User: What does the starting design look like, and how does it sit on the Fe-S metabolism protein SufE from Opitutaceae?

Target: MTVASKQARLVEDLGIIENAQERLAAVVDRARRLPPLGESERVEANRVTACVSAVWIVAARGDGGRLRLRSDADSPLVRGLVALLCEVYDGATPEDAAATEPDVLEQLGLLRDLTPTRRNGLAGARARIRELAAGLAG

Starting nanobody: QVQLQESGGGLVQPGGSLRLSCAASGTISSTDDMGWYRQAPGKERELVASIFSNGVKIYAESVEGRFTISRDNVKNTLYLQMNSLKPEDTAMYYCRDFDTGSWGQGTQVTVSS

Here is the predicted structure of the unmutated complex.
């Protein structure tokens, strides 16, 4: 699936939850089921430096040369939001991922009431995923 | 740098209640996002409850309906009200500031008849 089509599906599925705070709680809960990164992966080289709190993203080529993304964060809220960003990109070609800037968090109202610092950090996480995808492209 | 100090732990009978406190001091530069974790002997540390600056509260399924997280921003103190305590709730309880990654020293909760 392309990044754009994956985003449209996620917006539709999570948009069924009409209450914004319940929707955010569901996003955080989805991330609880994901395995944490190992200590050898929670290192400075994998940090998203735009985030004040600790956030890590690891990217690799998987089956068919498509992206496989994993992430972790100290804050459960940030972990949920970053995991959703990674989910939008996961399984896309590196070329599509590098060229696409999805607004899934905005469309789902997940950034409402967050501080500017938190919003800037999440924009940085999205930029980091695109940077990692670009490194894997070609 | 933030300093975190837990208190309020102790020995309590099943069905009882405790209120934990976590006093935050020092330089708190950018977040109201905090949580309570617990660790029983030989188990992994697990998130029990969290509270965020946007007002969202999130609980582990095992404590939902029994525990309540709250915060007093004037006193910079995080609370965990624990009701209907069970032996399975026995653990060392820690507070955490998510932005700095800082932990408190922990306070022991023991639920035993």
């Amino acid at each position: 699936m392309t990044v754009a089509s994956k985003q449209a599906r996620l917006v539709e599925d999570l948009g069924i939850i009409e209450n914004a705070q319940e929707r955010l709680a569901a996003v955080v809960d989805r991330a609880r089921r994901l395995p944490p990164l190992g200590e050898s992966e929670r290192v400075e080289a994998n940090r998203v430096t735009a985030c004040v709190s600790a956030v890590w993203i690891v990217a690799a080529r998987g089956d068919g040369g498509r992206l496989r993304l994993r992430s972790d964060a100290d804050s459960p809220l940030v972990r949920g939001l970053v995991a959703l960003l990674c989910e939008v990109y996961d399984g896309a070609t590196p070329e599509d991922a590098a060229a696409t800037e999805p607004d899934v968090l905005e469309q789902l109202g997940l950034l409402r009431d967050l501080t500017p610092t938190r919003r800037n950090g999440l924009a940085g996480a999205r930029a980091r995923i695109r940077e990692l995808a670009a490194g894997l492209a070609g | 740098q933030v300093q975190l100090q837990e208190s309020g732990g102790g020995l309590v009978q099943p069905g009882g209640s405790l209120r934990l406190s976590c006093a935050a001091s020092g330089t708190i530069s950018s977040t109201d996002d905090m949580g309570w974790y617990r660790q029983a002997p030989g188990k992994e540390r697990e998130l029990v409850a969290s509270i965020f600056s946007n007002g969202v509260k999130i609980y582990a399924e095992s404590v939902e309906g029994r525990f309540t997280i709250s915060r007093d921003n004037v006193k910079n103190t995080l609370y965990l009200q624990m009701n209907s305590l069970k032996p399975e709730d026995t653990a060392m309880y820690y507070c955490r500031d998510f932005d700095t990654g800082s932990w408190g020293q922990g306070t022991q909760v023991t639920v035993s008849s």

Reply: Numbered sequentially rather than by an antibody scheme, the binder rests Leu47, Phe52 and Phe98 against target Pro76. CDR2 also reaches target Gln21, Val28, Arg32, Leu77 and Asp113. Binder Asp33 and Asp99 form salt bridges with target Arg118, and binder Arg96 with target Asp74. All structures and binding effects here are computed, not measured.

User: What does I58L do to the binder? Ile58 in CDR2 touches target Val28.

Reply: It underperforms the starting design in silico. Leu58 keeps target Val28 and adds Ala25, so the contacts do not explain the loss.

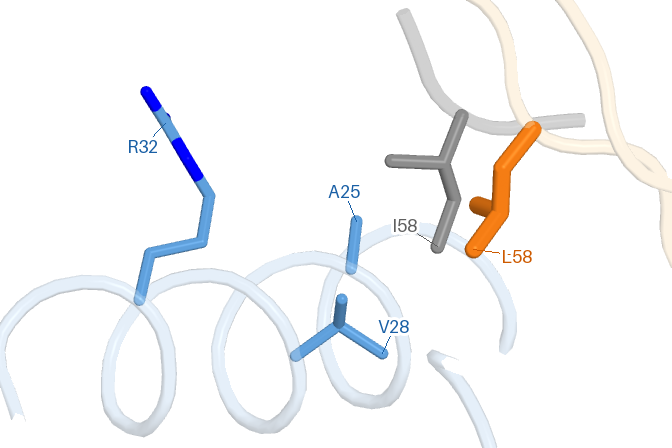
I58L near target Ala25 and Val28, with the old side chain gray, the new one orange and target residues blue. In every panel, a dashed line is a polar contact in that particular model; the description keeps to bonds found in a majority of the models.

User: And D99E? Asp99 in CDR3 touches target Val52 and pairs with Arg118.

Reply: This is predicted to strengthen binding and becomes the current lead. Glu99 trades those contacts for a hydrogen bond to target Thr115, while binder Asp33 gains target Ser75 and Leu77. The longer side chain may allow a better seating.

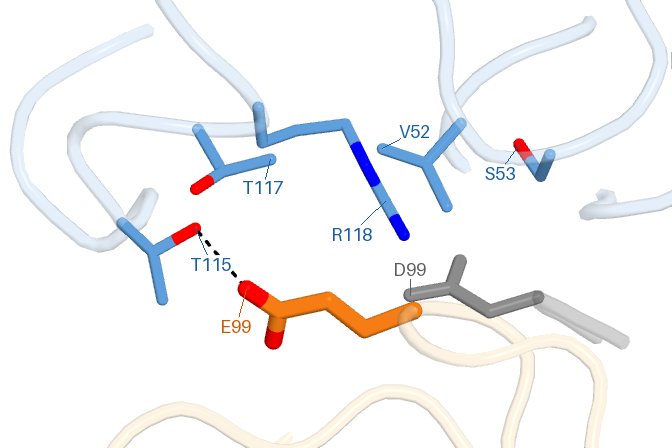
D99E with target Val52, Thr115 and Arg118.

User: What about T31I+S50L+E99Q? Thr31 has no steady partner, Ser50 touches target Pro76, and Glu99 bonds to target Thr115.

Reply: The mutant is a far poorer predicted binder, with no reliable placement. Crowding at target Pro76 or the lost charge could be responsible.

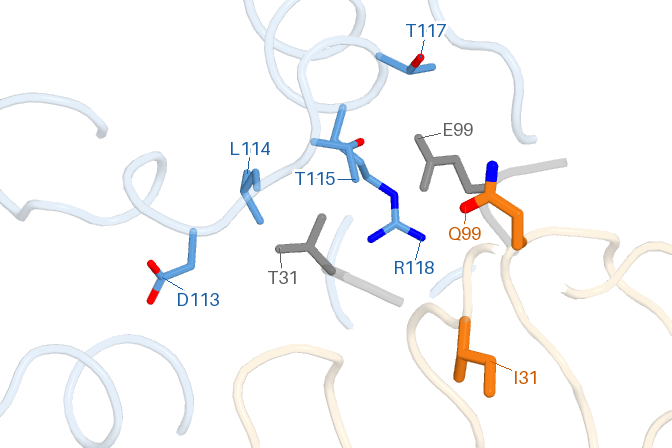
E99Q and T31I near target Thr115 and Arg118.

User: And S50L+Y59I? Besides Ser50 at target Pro76, this involves Tyr59, whose backbone bonds to target Arg32.

Reply: It underperforms badly in silico and finds no convincing pose. Both Leu50 mutants fare alike, suggesting little room there, though neither isolates that substitution.

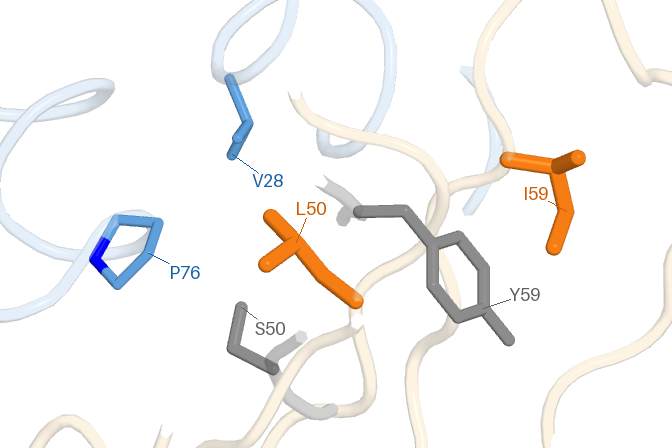
S50L and Y59I with target Val28 and Pro76.

User: How does F52L+I58L fare? Phe52 contacts target Leu24, Leu77, Asp113 and Leu114, and Ile58 meets target Val28 and Arg32.

Reply: Binding is predicted to weaken sharply, and the pose is uncertain. Leucine may underfill the ring's hydrophobic site, although I58L is also unfavorable alone in the starting design.

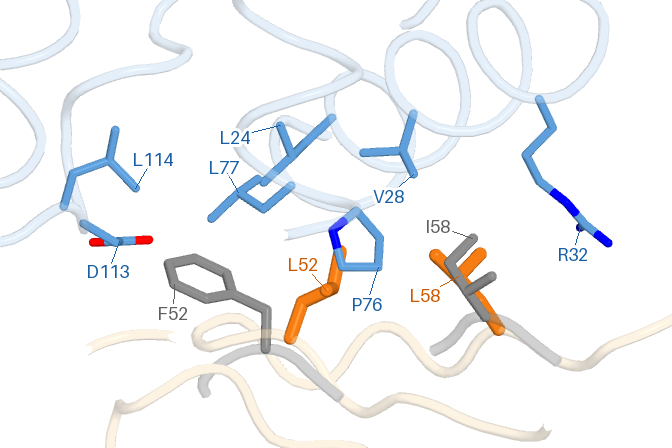
F52L and I58L among target Leu24, Val28 and Leu77.

User: What about D33I? Asp33 in CDR1 bonds to target Ser75, touches Leu77 and pairs with Arg118.

Reply: This single substitution gives a far poorer predicted binder that cannot be placed reliably. Isoleucine offers neither charge nor side-chain hydrogen bonding, so the carboxylate probably serves as an anchor.

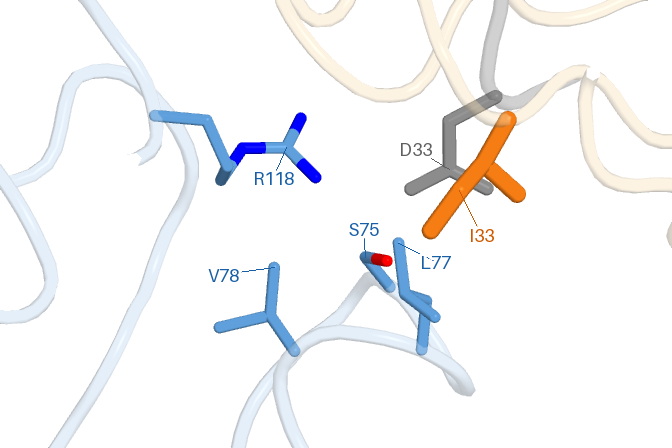
D33I overlaid on the earlier pose, with target Ser75, Leu77 and Arg118.

User: And R96K+F98S? Arg96 pairs with target Asp74, and Phe98 covers target Asp74 through Pro76.

Reply: It underperforms heavily in silico, with no dependable pose. Lysine keeps the charge but not arginine's forked geometry, and serine removes the ring. Either could matter.

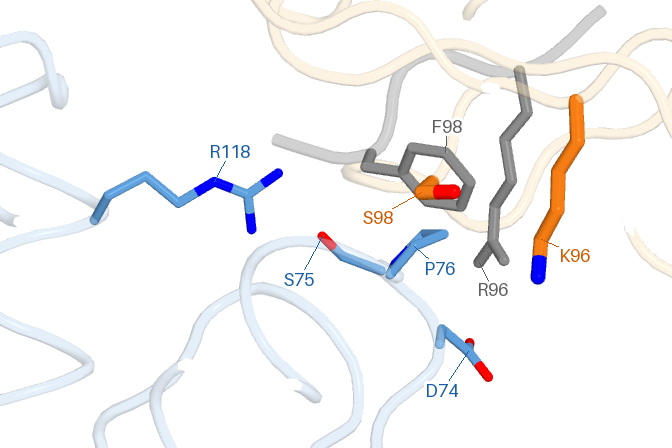
R96K and F98S with target Asp74, Ser75 and Pro76.

User: What of T31Y+F52L+I58M? Thr31 is free, Phe52 sits among the target's leucines, and Ile58 meets target Val28 and Arg32.

Reply: Much weaker binding is predicted, and the docking is unresolved. Leu52 recurs here, consistent with a preference for a ring, but the other substitutions may contribute.

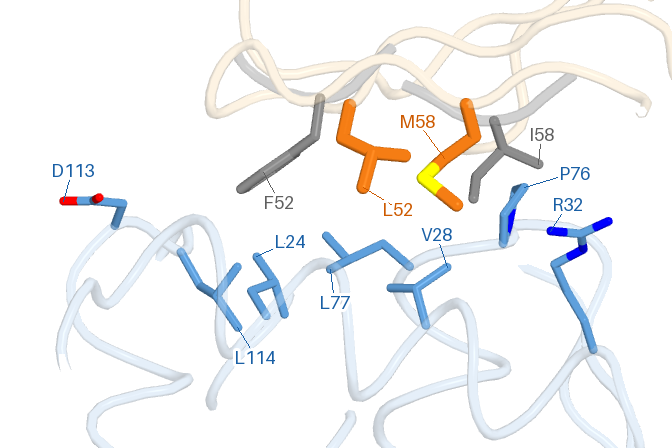
F52L and I58M near target Leu24, Val28 and Leu77.

User: How about T31S+V56Y? Thr31 has no regular contact, while Val56 in CDR2 touches target Leu24 and Ala25.

Reply: This is a much poorer predicted binder. Ser31 stays free, Tyr56 keeps only target Ala25, and binder Phe52 loses target Asp113 and Leu114. Tyrosine may disturb the neighboring packing, which a new salt bridge from binder Glu99 to target Arg118 apparently cannot offset.

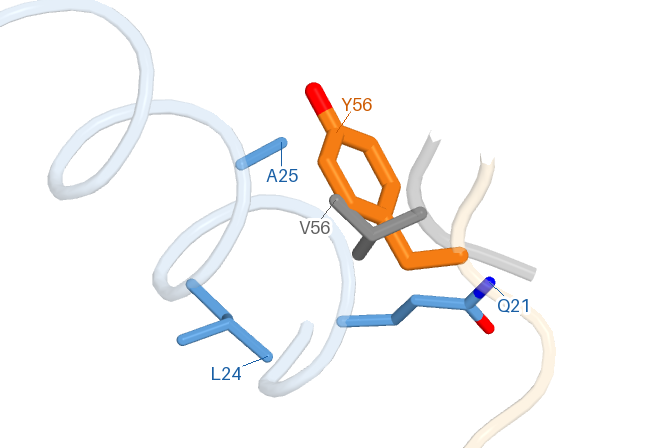
V56Y with target Gln21, Leu24 and Ala25.

User: And S29P? Ser29 in CDR1 only grazes target Thr115.

Reply: It underperforms by a wide margin in silico. Pro29 has no steady partner, binder Asp33 loses target Leu77, and binder Ser50 loses target Pro76. Proline restricts the backbone and may reshape the loop.

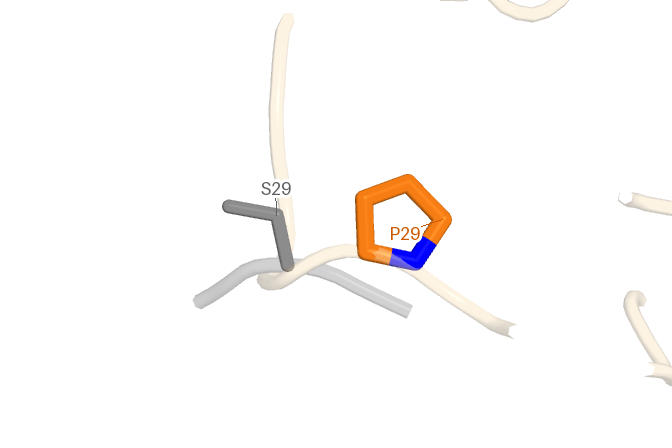
S29P with the old binder overlaid on the new pose and no target residue close enough to draw.

User: What about F52Y+K57I+I58L? Phe52 contacts target Leu24, Leu77, Asp113 and Leu114, Lys57 is free, and Ile58 touches target Val28 and Arg32.

Reply: The mutant outperforms the current lead in silico and replaces it. In a shifted pose, Tyr52 bonds to the backbone of target Leu77, Leu58 meets target Ala25 and Val28, and Ile57 stays free. Binder Arg96 adds a backbone bond at target Asp74. These bonds plausibly help, but no substitution earns sole credit, and Leu58's effect may depend on context.

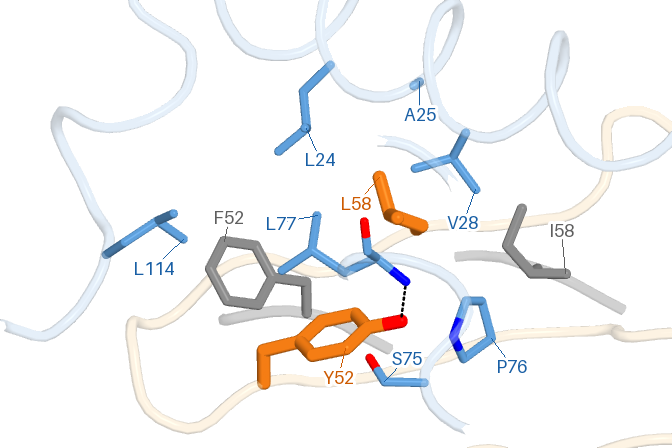
F52Y and I58L with target Ala25, Val28 and Leu77.

User: And D33Y+N54S+F98Y? Asp33 pairs with target Arg118, Asn54 bonds to the backbone of target Asp113, and Phe98 covers target Ser75 and Pro76.

Reply: Predicted binding weakens greatly, leaving no trustworthy pose. Losing the Asp33 charge is a likely contributor, as with D33I.

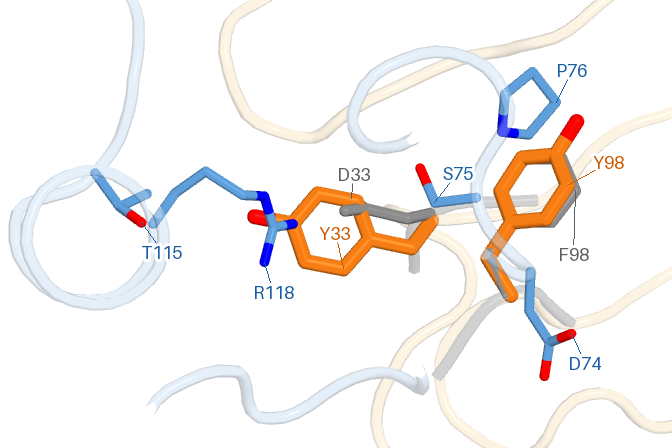
D33Y and F98Y overlaid on the earlier pose, with target Pro76 and Arg118.

User: What about L58Y+F98L+E99S? Leu58 touches target Ala25 and Val28, Phe98 target Ser75 and Pro76, and Glu99 target Val52.

Reply: It is a far poorer predicted binder whose position is unclear. Added bulk against the target helix or reduced CDR3 coverage could explain it.

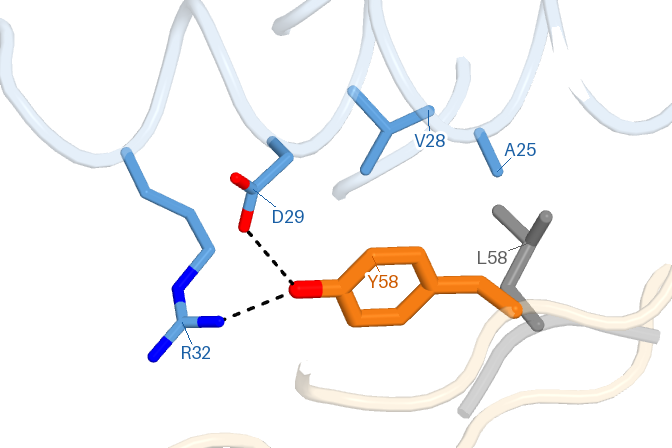
L58Y near target Ala25, Val28 and Arg32.

User: And G101R? Gly101 in CDR3 just brushes target Asp74.

Reply: It underperforms severely in silico and has no credible pose, despite offering a positive charge near an acid. The loop may need glycine's small size or backbone freedom.

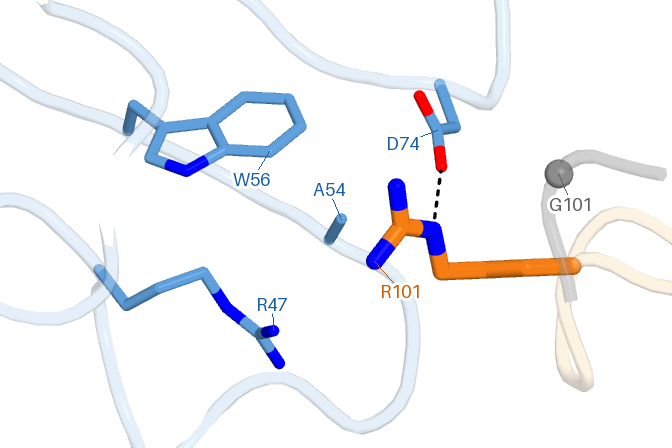
G101R near target Arg47, Trp56 and Asp74.

User: How does Y52W+N54D+F98Y do? Tyr52 and Asn54 bond to the target backbone at Leu77 and Asp113 respectively, and Phe98 covers target Ser75 and Pro76.

Reply: The trio is predicted to weaken binding greatly, with no clear docking. Tryptophan lacks the hydroxyl, aspartate cannot donate asparagine's hydrogen bond, and Tyr98 may fit poorly. Their effects cannot be separated.

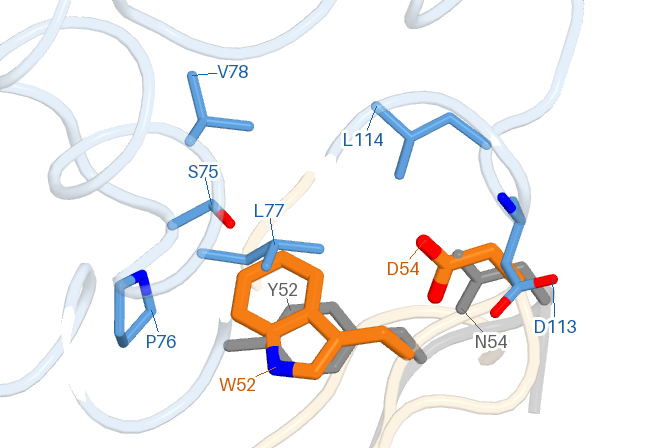
Y52W and N54D overlaid on the earlier pose, with target Leu77 and Asp113.

User: And Y52F+N54P+E99F? Tyr52 and Asn54 make those same backbone bonds, and Glu99 touches target Val52.

Reply: This is a much poorer predicted binder. Phe52 lies against target Pro76 and Leu77, Phe99 keeps target Val52, and Pro54 touches target Leu24 and Asp113, with a backbone bond to target Gln21. Both original bonds disappear, as does binder Arg96's backbone bond to target Asp74, which may outweigh the added packing.

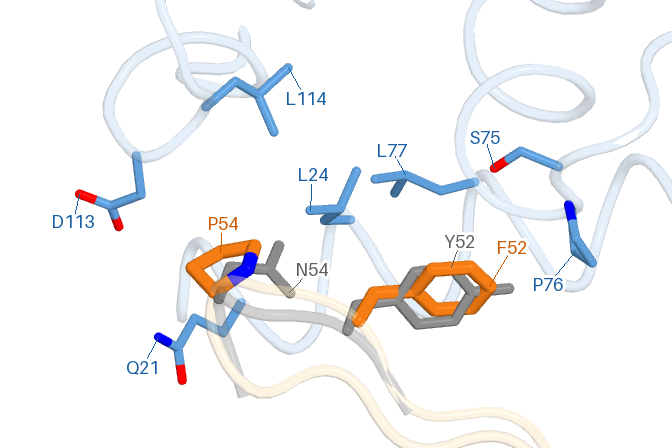
N54P and Y52F with target Gln21, Leu77 and Asp113.

User: What about Y52M+V56L? Tyr52 bonds to target Leu77, and Val56 touches target Leu24.

Reply: The pair underperforms markedly in silico. Met52 touches target Pro76 and Leu77 without the hydrogen bond, while Leu56 moves to target Ala25 and Val28. Binder Arg96 again loses its backbone bond, suggesting that Tyr52 helps set the pose.

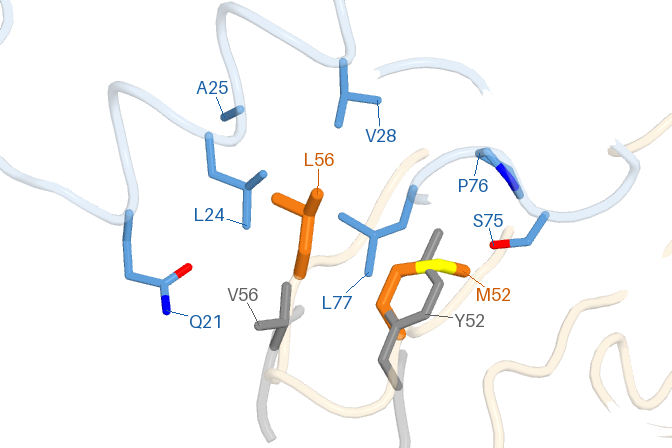
Y52M and V56L with target Leu24, Val28 and Leu77.

User: And N54E+V56F? Asn54 bonds to the backbone of target Asp113, and Val56 touches target Leu24.

Reply: It is a better predicted binder and becomes the current lead. Glu54 touches target Leu114, bonds to the backbone of Thr115 and pairs with Arg118. Phe56 nestles against target Leu24, Leu77 and Leu114. Glutamate's reach and a ring without a polar hydroxyl may suit these sites, though neither substitution appears alone.

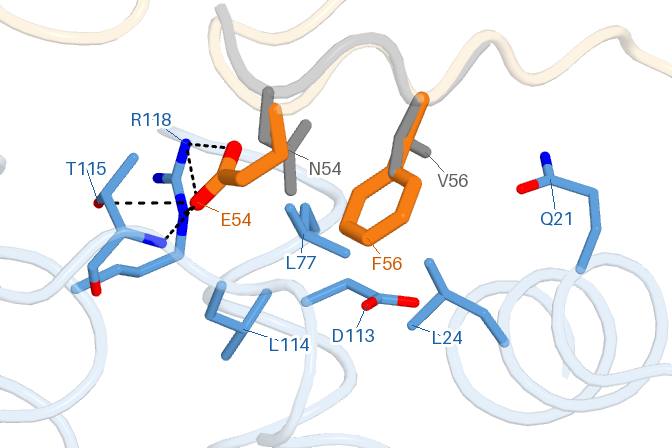
N54E and V56F with target Leu24, Leu77, Leu114, Thr115 and Arg118.

User: Which design is best overall?

Reply: That last mutant, F52Y+N54E+V56F+K57I+I58L+D99E relative to the start. It far outperforms the starting design in silico, with a confidently modelled interface.

Final nanobody: QVQLQESGGGLVQPGGSLRLSCAASGTISSTDDMGWYRQAPGKERELVASIYSEGFILYAESVEGRFTISRDNVKNTLYLQMNSLKPEDTAMYYCRDFETGSWGQGTQVTVSS

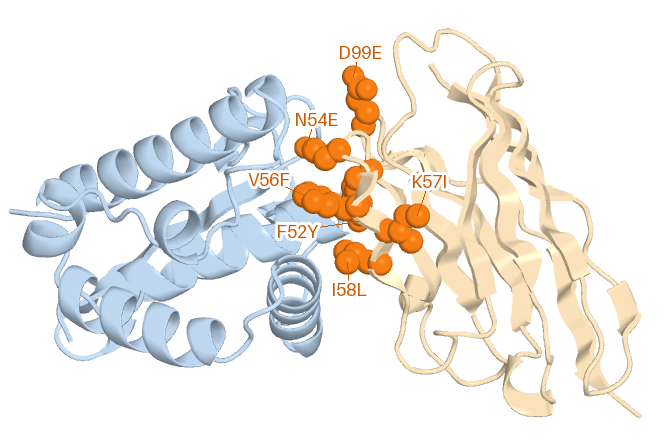
The final complex, with the target pale blue, the binder pale orange and changed side chains as orange spheres.

User: What does this target want from a binder?

Reply: The predictions favor acidic Asp33 and Glu54 facing target Arg118, and Arg96 facing target Asp74. They favor hydrophobic cover from Leu47 and Phe98 over target Pro76, Phe56 on the target's leucine cluster, and Leu58 against target Ala25 and Val28, though Leu58 only in combination. Tyr52 supplies both a ring and a bond to the target Leu77 backbone, and glutamate is preferred over aspartate at binder position 99.

On the binder, they argue against isoleucine at 33, proline at 29 and arginine at 101, each costly alone. Leucine at 50, a nonaromatic residue or tryptophan at 52, tyrosine at 56 and replacing Phe98 also look unfavorable, but that evidence comes only from combined substitutions.